# Nanobody variants against a Methanocella DUF2769 protein

The target is a DUF2769 domain-containing protein from Methanocella.

Target sequence: MDKFDRTVKELKRLEPQDKARKVQRYLVKCQCPSCPSYTDCAKSDNEGIFCLMGNSFRCINEIKGCNCPACPVESELSMKDDMYCMKGSEFENRYFNNLR

Starting nanobody, numbered sequentially along the chain: EVQLVESGGGLVQPGGSLRLSCAASGFDFEYYIMSWVRQAPGKGLEWVATIGNFLEYTYYVDSVKGRFTISRDNAKKSLYLQMNSLRAEDTAVYYCARLERPSSRHYDPANYDHRGQGTLVTVSS

In silico complex, binder last:
């Protein structure tokens, strides 16, 4: 069980107020708003932290660069993938990659 | 076999409330992003609301914000839509839908690979 798996378990057990506080700490470190692929649409809709929340709801439809490899959130949680805004969250990707 | 079964529809007066339910089976429900979509008489499918799989973030079409609440219970493999302050324009068949993976547009009904038979909601005086 790696750091990501432990963090998922912790977040699932937290009361909503404590979960929101923990997620906010990751949002402060999040590199998505400065990413070349991040759009004004995504900013207006408050999309972000796609590695935890999942792919962009509606605003990011193409990749113009990717900050994920250099992102503090990714390194802190032992995540190694990229383009979460298009591919989906680490949670989803771990499940679907293991169906093979 | 993937199955989605909607229930809870009916006839209600404007301003009334209904709670729709969707029972899911045949797949690992907690890993899928789920949505409600609806089809009004003579219209195409319209996205209504989406709930995430991990942090369960929610998104709503503007016309239902503040009135509808999407929720899920992963232990019961169930999706819900609480509809309050119903209006005549909410009249439609409501479908529980599973997002096709991978997808970049949760609001587009074409990105859902399974949906149920639907449940009819009629809002009329």
């Amino acid at each position: 069980m790696d750091k990501f798996d432990r963090t998922v378990k912790e977040l699932k057990r937290l009361e909503p107020q404590d979960k929101a506080r923990k997620v906010q700490r990751y949002l402060v470190k999040c590199q998505c708003p400065s990413c070349p692929s991040y759009t004004d649409c995504a900013k207006s809709d408050n999309e972000g932290i796609f590695c935890l929340m999942g792919n962009s709801f509606r605003c990011i439809n193409e990749i113009k660069g990717c900050n994920c490899p250099a992102c503090p959130v990714e390194s802190e949680l032992s995540m190694k993938d990229d383009m979460y805004c298009m591919k989906g969250s680490e949670f989803e990707n771990r499940y679907f990659n293991n169906l093979r | 076999e993937v199955q989605l079964v909607e229930s809870g529809g009916g006839l209600v007066q404007p301003g009334g409330s209904l709670r729709l339910s969707c029972a899911a089976s045949g797949f690992d429900f907690e890993y899928y992003i789920m949505s409600w979509v609806r089809q009004a008489p003579g219209k195409g499918l319209e996205w209504v609301a989406t709930i995430g799989n991990f942090l369960e973030y929610t998104y709503y079409v503007d016309s239902v914000k503040g009135r509808f609440t999407i929720s899920r219970d992963n232990a019961k493999k169930s999706l819900y839509l609480q509809m309050n302050s119903l209006r005549a324009e909410d009249t439609a068949v409501y479908y529980c839908a599973r997002l096709e993976r991978p997808s970049s547009r949760h609001y587009d009904p074409a990105n859902y690979d399974h949906r149920g038979q639907g449940t009819l909601v009629t809002v009329s005086s």

All structures and outcomes here are a model's predictions, and none has been verified by measurement.

## 1. Asp28Glu

In the starting nanobody, our first reference, Asp28 of CDR1 rests against target Tyr95 and hydrogen-bonds to it. Swap in Asp28Glu and the binder is predicted to bind much like the reference. The longer glutamate still touches Tyr95 but loses the hydrogen bond, which suggests that this bond contributes little.

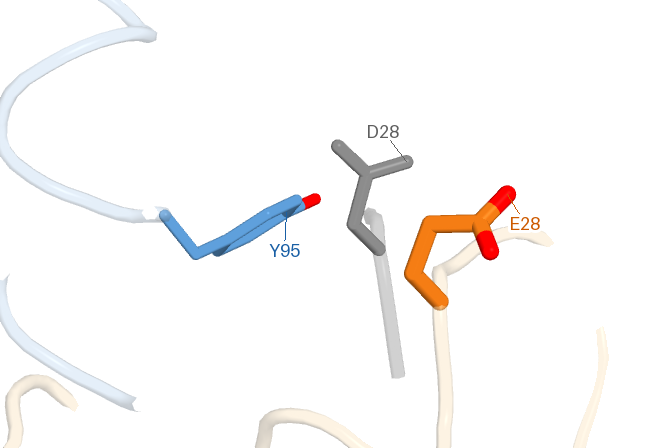
Asp28Glu beside target Tyr95, with the old side chain in gray, the new one in orange and the target in blue. Here and below, any dashes link polar atoms that lie close in one sampled model; a bond that most other predictions lack is treated as absent in the text.

## 2. Arg101Trp

Arg101 in CDR3 hydrogen-bonds to target Asn93 and leans on Phe96. As far as predicted binding goes, Arg101Trp is neutral. Tryptophan spreads across target Asn93, Phe96 and Asn97, and the extra packing may simply offset the lost hydrogen bond.

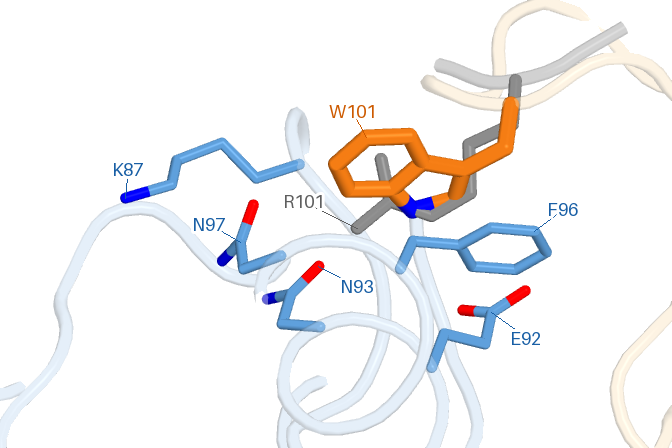
Arg101Trp with target Asn93, Phe96 and Asn97.

## 3. Tyr31Asp

Tyr31 in CDR1 lies against two aromatic helix residues of the target, Phe91 and Tyr95. Tyr31Asp versus the reference in computed binding: a large advantage to the reference. The model cannot place this mutant reliably, so its contacts are unknown. A short, charged side chain is probably a poor substitute for a ring on an aromatic surface.

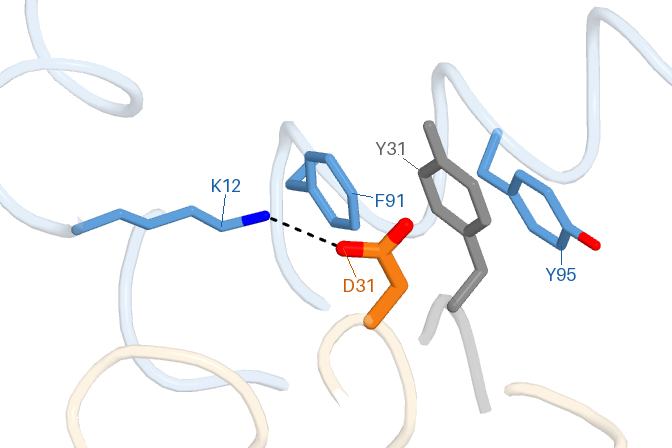
Tyr31Asp with target Lys12, Phe91 and Tyr95.

## 4. Tyr107Glu

Tyr107 in CDR3 contacts Phe57 and Arg58 in a target loop. Summary for Tyr107Glu: a neutral change in predicted binding. Glutamate touches both residues and adds a salt bridge to Arg58. The bridge may only repay the cost of losing the ring and pulling water away from two charges.

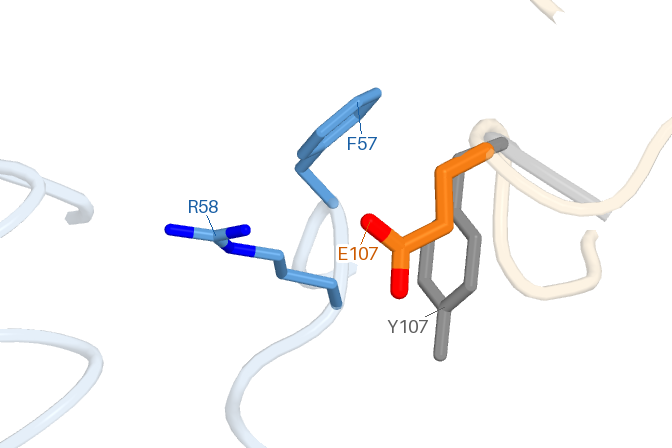
Tyr107Glu with target Phe57 and Arg58.

## 5. Arg101His

This replacement returns to binder Arg101, which contacts target Asn93 and Phe96. From what the model says, Arg101His likely enhances binding, and the mutant becomes the reference.

Histidine keeps only the Phe96 contact. Elsewhere, binder Ile33 now meets target Glu92 and binder Ser104 gains a backbone hydrogen bond to target Asn55, while binder Glu30 loses its salt bridge to target Lys12. A side chain more compact than arginine or tryptophan may let the neighboring loops settle better.

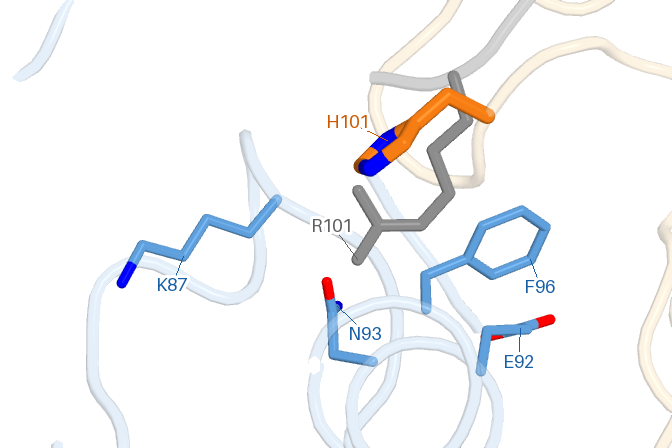
Arg101His with target Glu92, Asn93 and Phe96.

## 6. Tyr107Leu

Binder Tyr107 still sits against target Phe57 and Arg58. Tyr107Leu has no appreciable effect on modelled binding. Leucine keeps the Phe57 contact and lets go of Arg58. Since glutamate is tolerated too, this position does not seem to need a ring.

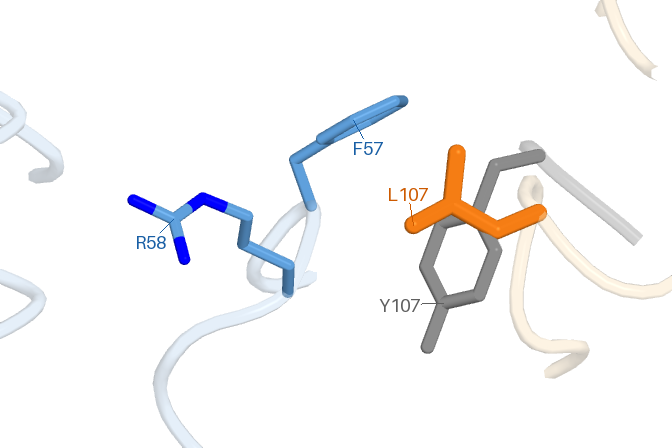
Tyr107Leu with target Phe57 and Arg58.

## 7. Asn53Lys

Asn53 in CDR2 touches target Phe91 and Glu92 and hydrogen-bonds to the latter. Swap in Asn53Lys and the nanobody ends up a far weaker binder in the model. Lysine keeps the Phe91 contact and makes a backbone hydrogen bond with Glu92, but its charge lands near target Lys12. Repulsion and added length are the likely problems: a nearby acid does not guarantee a salt bridge.

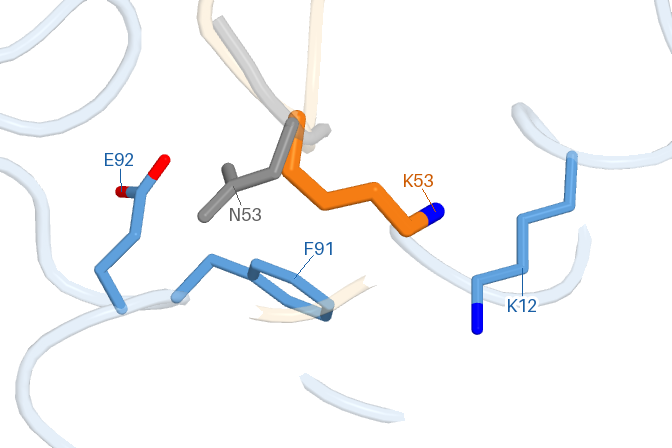
Asn53Lys with target Lys12, Phe91 and Glu92.

## 8. Tyr57Pro

Tyr57 in CDR2 covers target Met53 and Gly54. As far as binding the target goes, Tyr57Pro is predicted to be beneficial, and it joins Arg101His in the reference. Proline touches only Met53, so the contacts do not explain the gain. Its ring restricts the backbone and might hold CDR2 in a suitable shape.

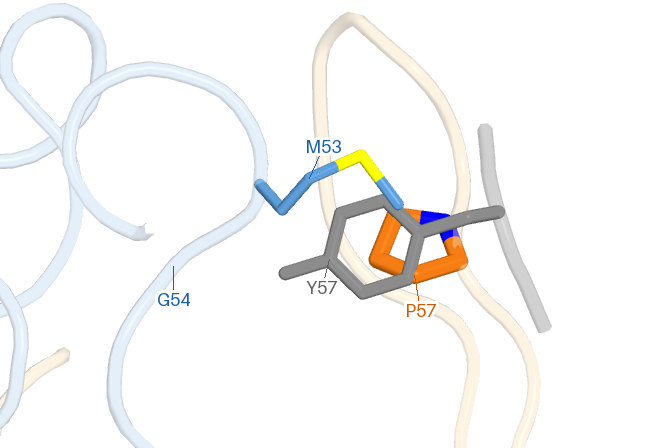
Tyr57Pro with target Met53 and Gly54.

## 9. Tyr31Glu

Binder Tyr31 remains against target Phe91 and Tyr95. Tyr31Glu versus the reference in predicted binding: advantage to the reference, by a wide margin. Glutamate reaches both rings, but binder Asn53 loses its hydrogen bond to target Glu92. As with aspartate, an acid probably suits this surface poorly, even when it is long enough to touch it.

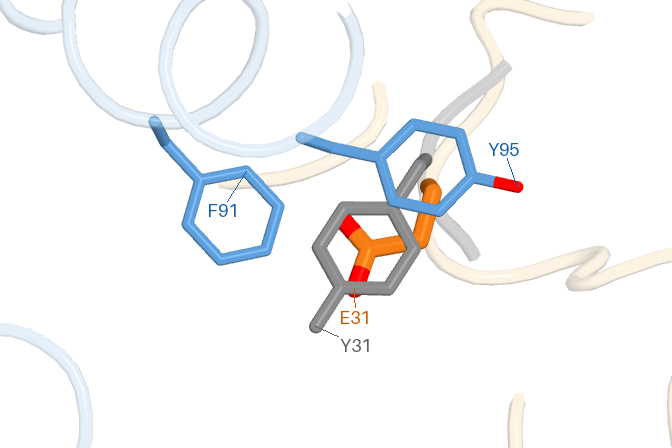
Tyr31Glu with target Phe91 and Tyr95.

## 10. Ser103Ile

Ser103 in CDR3 makes a backbone hydrogen bond to target Asn55 and touches Lys87. Summary for Ser103Ile: a predicted setback. Isoleucine rests on Asn55 without that bond. Binder Tyr32 also parts from target Tyr95, and binder Ile33 and Asn53 stop packing against target Glu92. The branched side chain may push the two surfaces out of alignment.

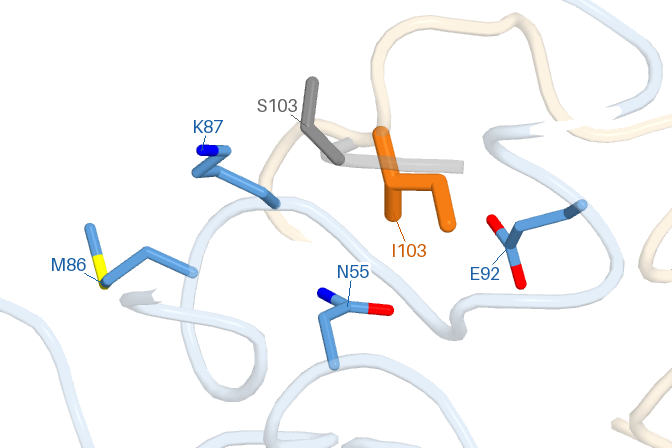
Ser103Ile with target Asn55, Lys87 and Glu92.

## 11. Arg105Leu

Arg105 in CDR3 hydrogen-bonds to target Asn61 and to the backbone of target Ser56 and Ile60. From what the model says, Arg105Leu likely diminishes binding. Leucine finds no lasting contact, presumably because this loop calls for the reach and multiple hydrogen-bond donors of arginine.

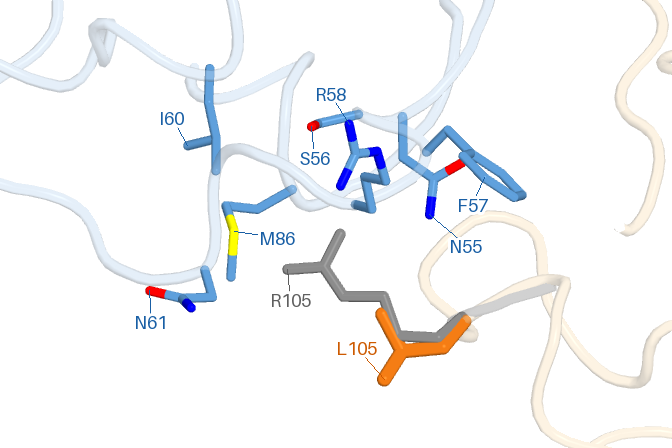
Arg105Leu with target Ser56, Ile60, Asn61 and their neighbors.

## 12. Tyr32Val

Tyr32 in CDR1 lies against target Tyr95 and Phe96. Tyr32Val weakens predicted binding. Valine makes no persistent contact with the target. Although hydrophobic, it is probably too short to reach the two rings.

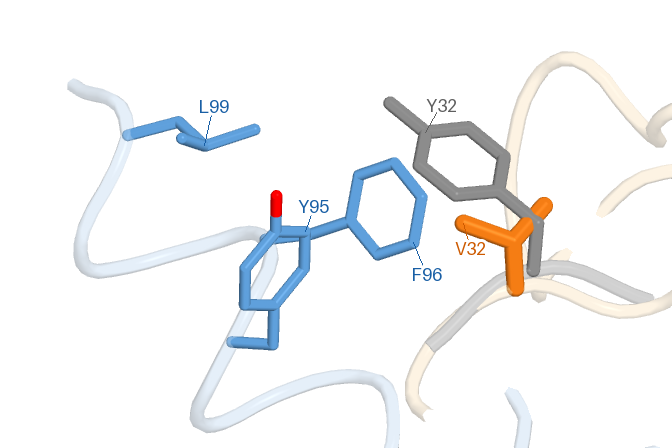
Tyr32Val with target Tyr95, Phe96 and Leu99.

## 13. Asn53Ser

Binder Asn53 contacts target Phe91 and Glu92, with a hydrogen bond to Glu92. Swap in Asn53Ser and the nanobody is expected to end up a stronger binder, so the replacement is carried into the reference. Serine makes the same contacts, which leaves the gain unexplained by them. Taken with the lysine result, it suggests a tight spot where a small hydrogen-bond donor fits best.

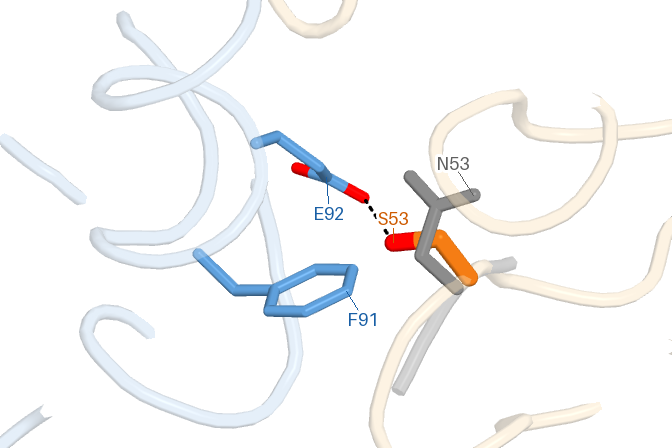
Asn53Ser with target Phe91 and Glu92.

## 14. Tyr31Glu with Ser53 in place

In the updated reference, binder Tyr31 again meets target Phe91 and Tyr95. As far as computed binding goes, Tyr31Glu is detrimental, though less severely than before. Glutamate touches both rings, but binder Ser53 stops packing against target Glu92. The salt bridge from binder Glu30 to target Lys12, present again in the reference, is also lost. An acid here seems to disturb its neighbors in either background.

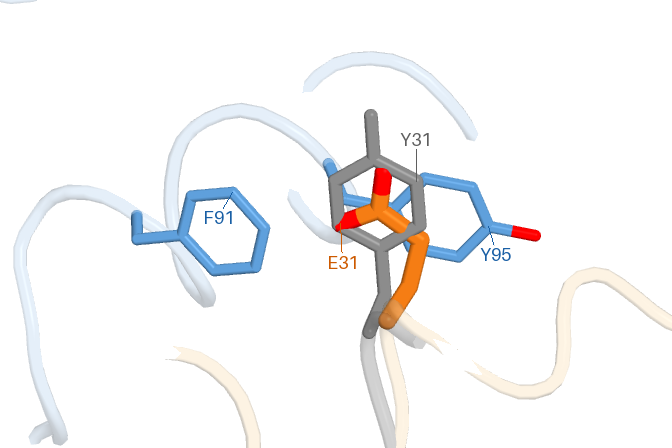
Tyr31Glu beside target Phe91 and Tyr95.

## 15. Ser103Gly

Binder Ser103 touches target Lys87 and has a backbone hydrogen bond to Asn55. Ser103Gly versus the reference in predicted binding: a tie, so serine stays. Glycine keeps the hydrogen bond but gives up Lys87, and binder His101 comes away from target Phe96. Set beside isoleucine, this suggests that small size and the backbone bond matter more than the hydroxyl.

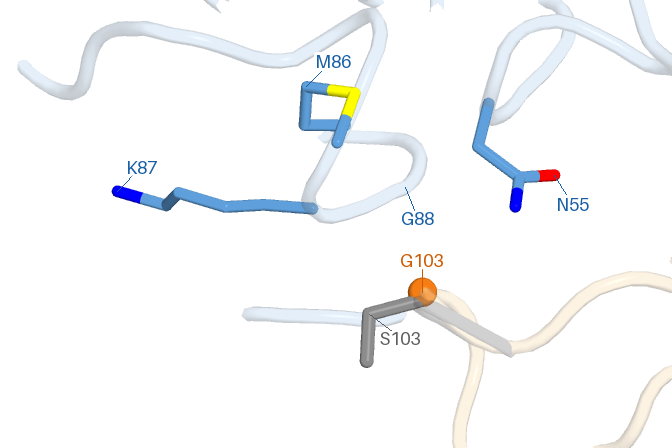
Ser103Gly with target Asn55, Met86, Lys87 and Gly88.

## 16. His106Ser

His106 in CDR3 hydrogen-bonds to target Asn55 and leans on Phe57. His106Ser has essentially no effect on predicted binding. Serine loses the bond and only grazes Phe57. Other binder residues engage both of these target residues, which may make the histidine dispensable.

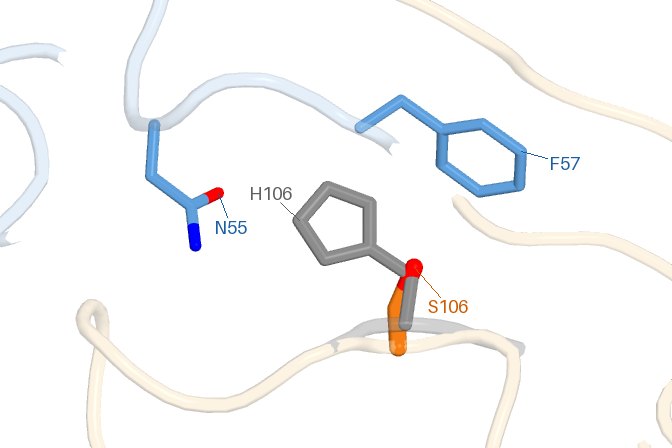
His106Ser with target Asn55 and Phe57.

## 17. Leu55Gly

Leu55 in CDR2 nestles against target Val23, Leu52 and Met53. Summary for Leu55Gly: a setback in modelled binding. Glycine holds no stable contact, binder Phe54 trades target Leu11 for Lys12, and binder Ile33 leaves target Glu92. Leucine probably both covers the hydrophobic patch and helps position CDR2.

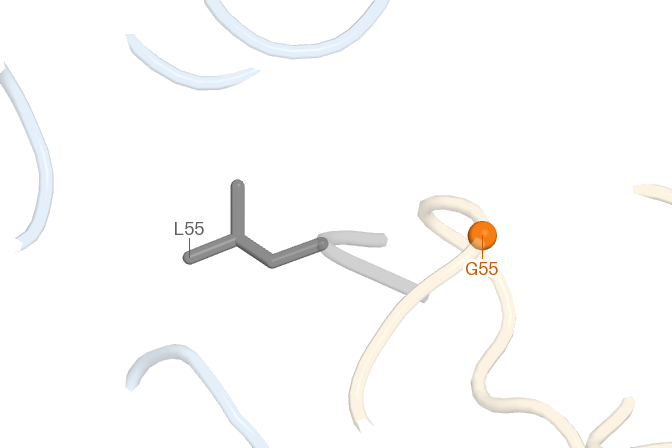
Leu55Gly, with the old binder laid onto the new pose and no target residue close enough to be drawn.

## The best design

The best design of the series is Asn53Ser + Tyr57Pro + Arg101His. It is predicted to bind far better than the starting nanobody, and the model is confident of its interface.

Final sequence: EVQLVESGGGLVQPGGSLRLSCAASGFDFEYYIMSWVRQAPGKGLEWVATIGSFLEPTYYVDSVKGRFTISRDNAKKSLYLQMNSLRAEDTAVYYCARLEHPSSRHYDPANYDHRGQGTLVTVSS

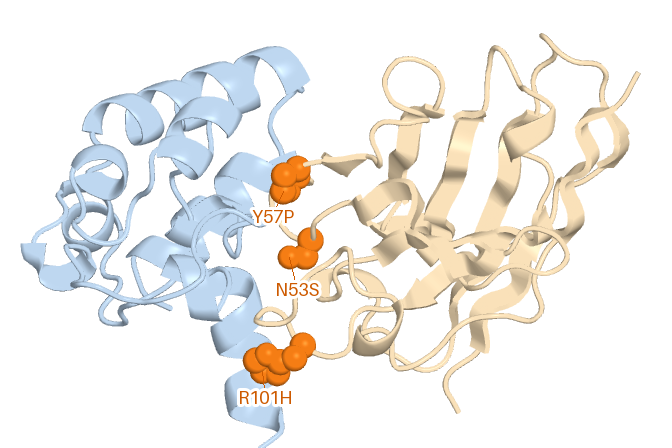
The whole final complex, with the target in pale blue, the binder in pale orange and the side chains that differ from the start as orange spheres.

## What this target wants from a binder

The predictions favor aromatic rings at binder positions 31 and 32 against target Phe91, Tyr95 and Phe96. They also favor a hydrophobic side chain at 55 for target Val23, Leu52 and Met53, and arginine at 105 to hydrogen-bond with the target loop from Ser56 to Asn61. Binder Trp47, Phe54 and Tyr59 add hydrophobic contacts, but no mutant tests their importance.

Around these anchors, the model prefers compact binder residues: serine at 53 for target Glu92, proline at 57 beside target Met53, histidine at 101 against target Phe96, and serine or glycine at 103 to keep the backbone bond to target Asn55. Binder positions 28, 106 and 107 tolerate the replacements tried.

For predicted affinity, avoid an acid at 31, a long positive side chain at 53 and branched bulk at 103, along with replacements at 32, 55 or 105 that leave the side chain short of the target.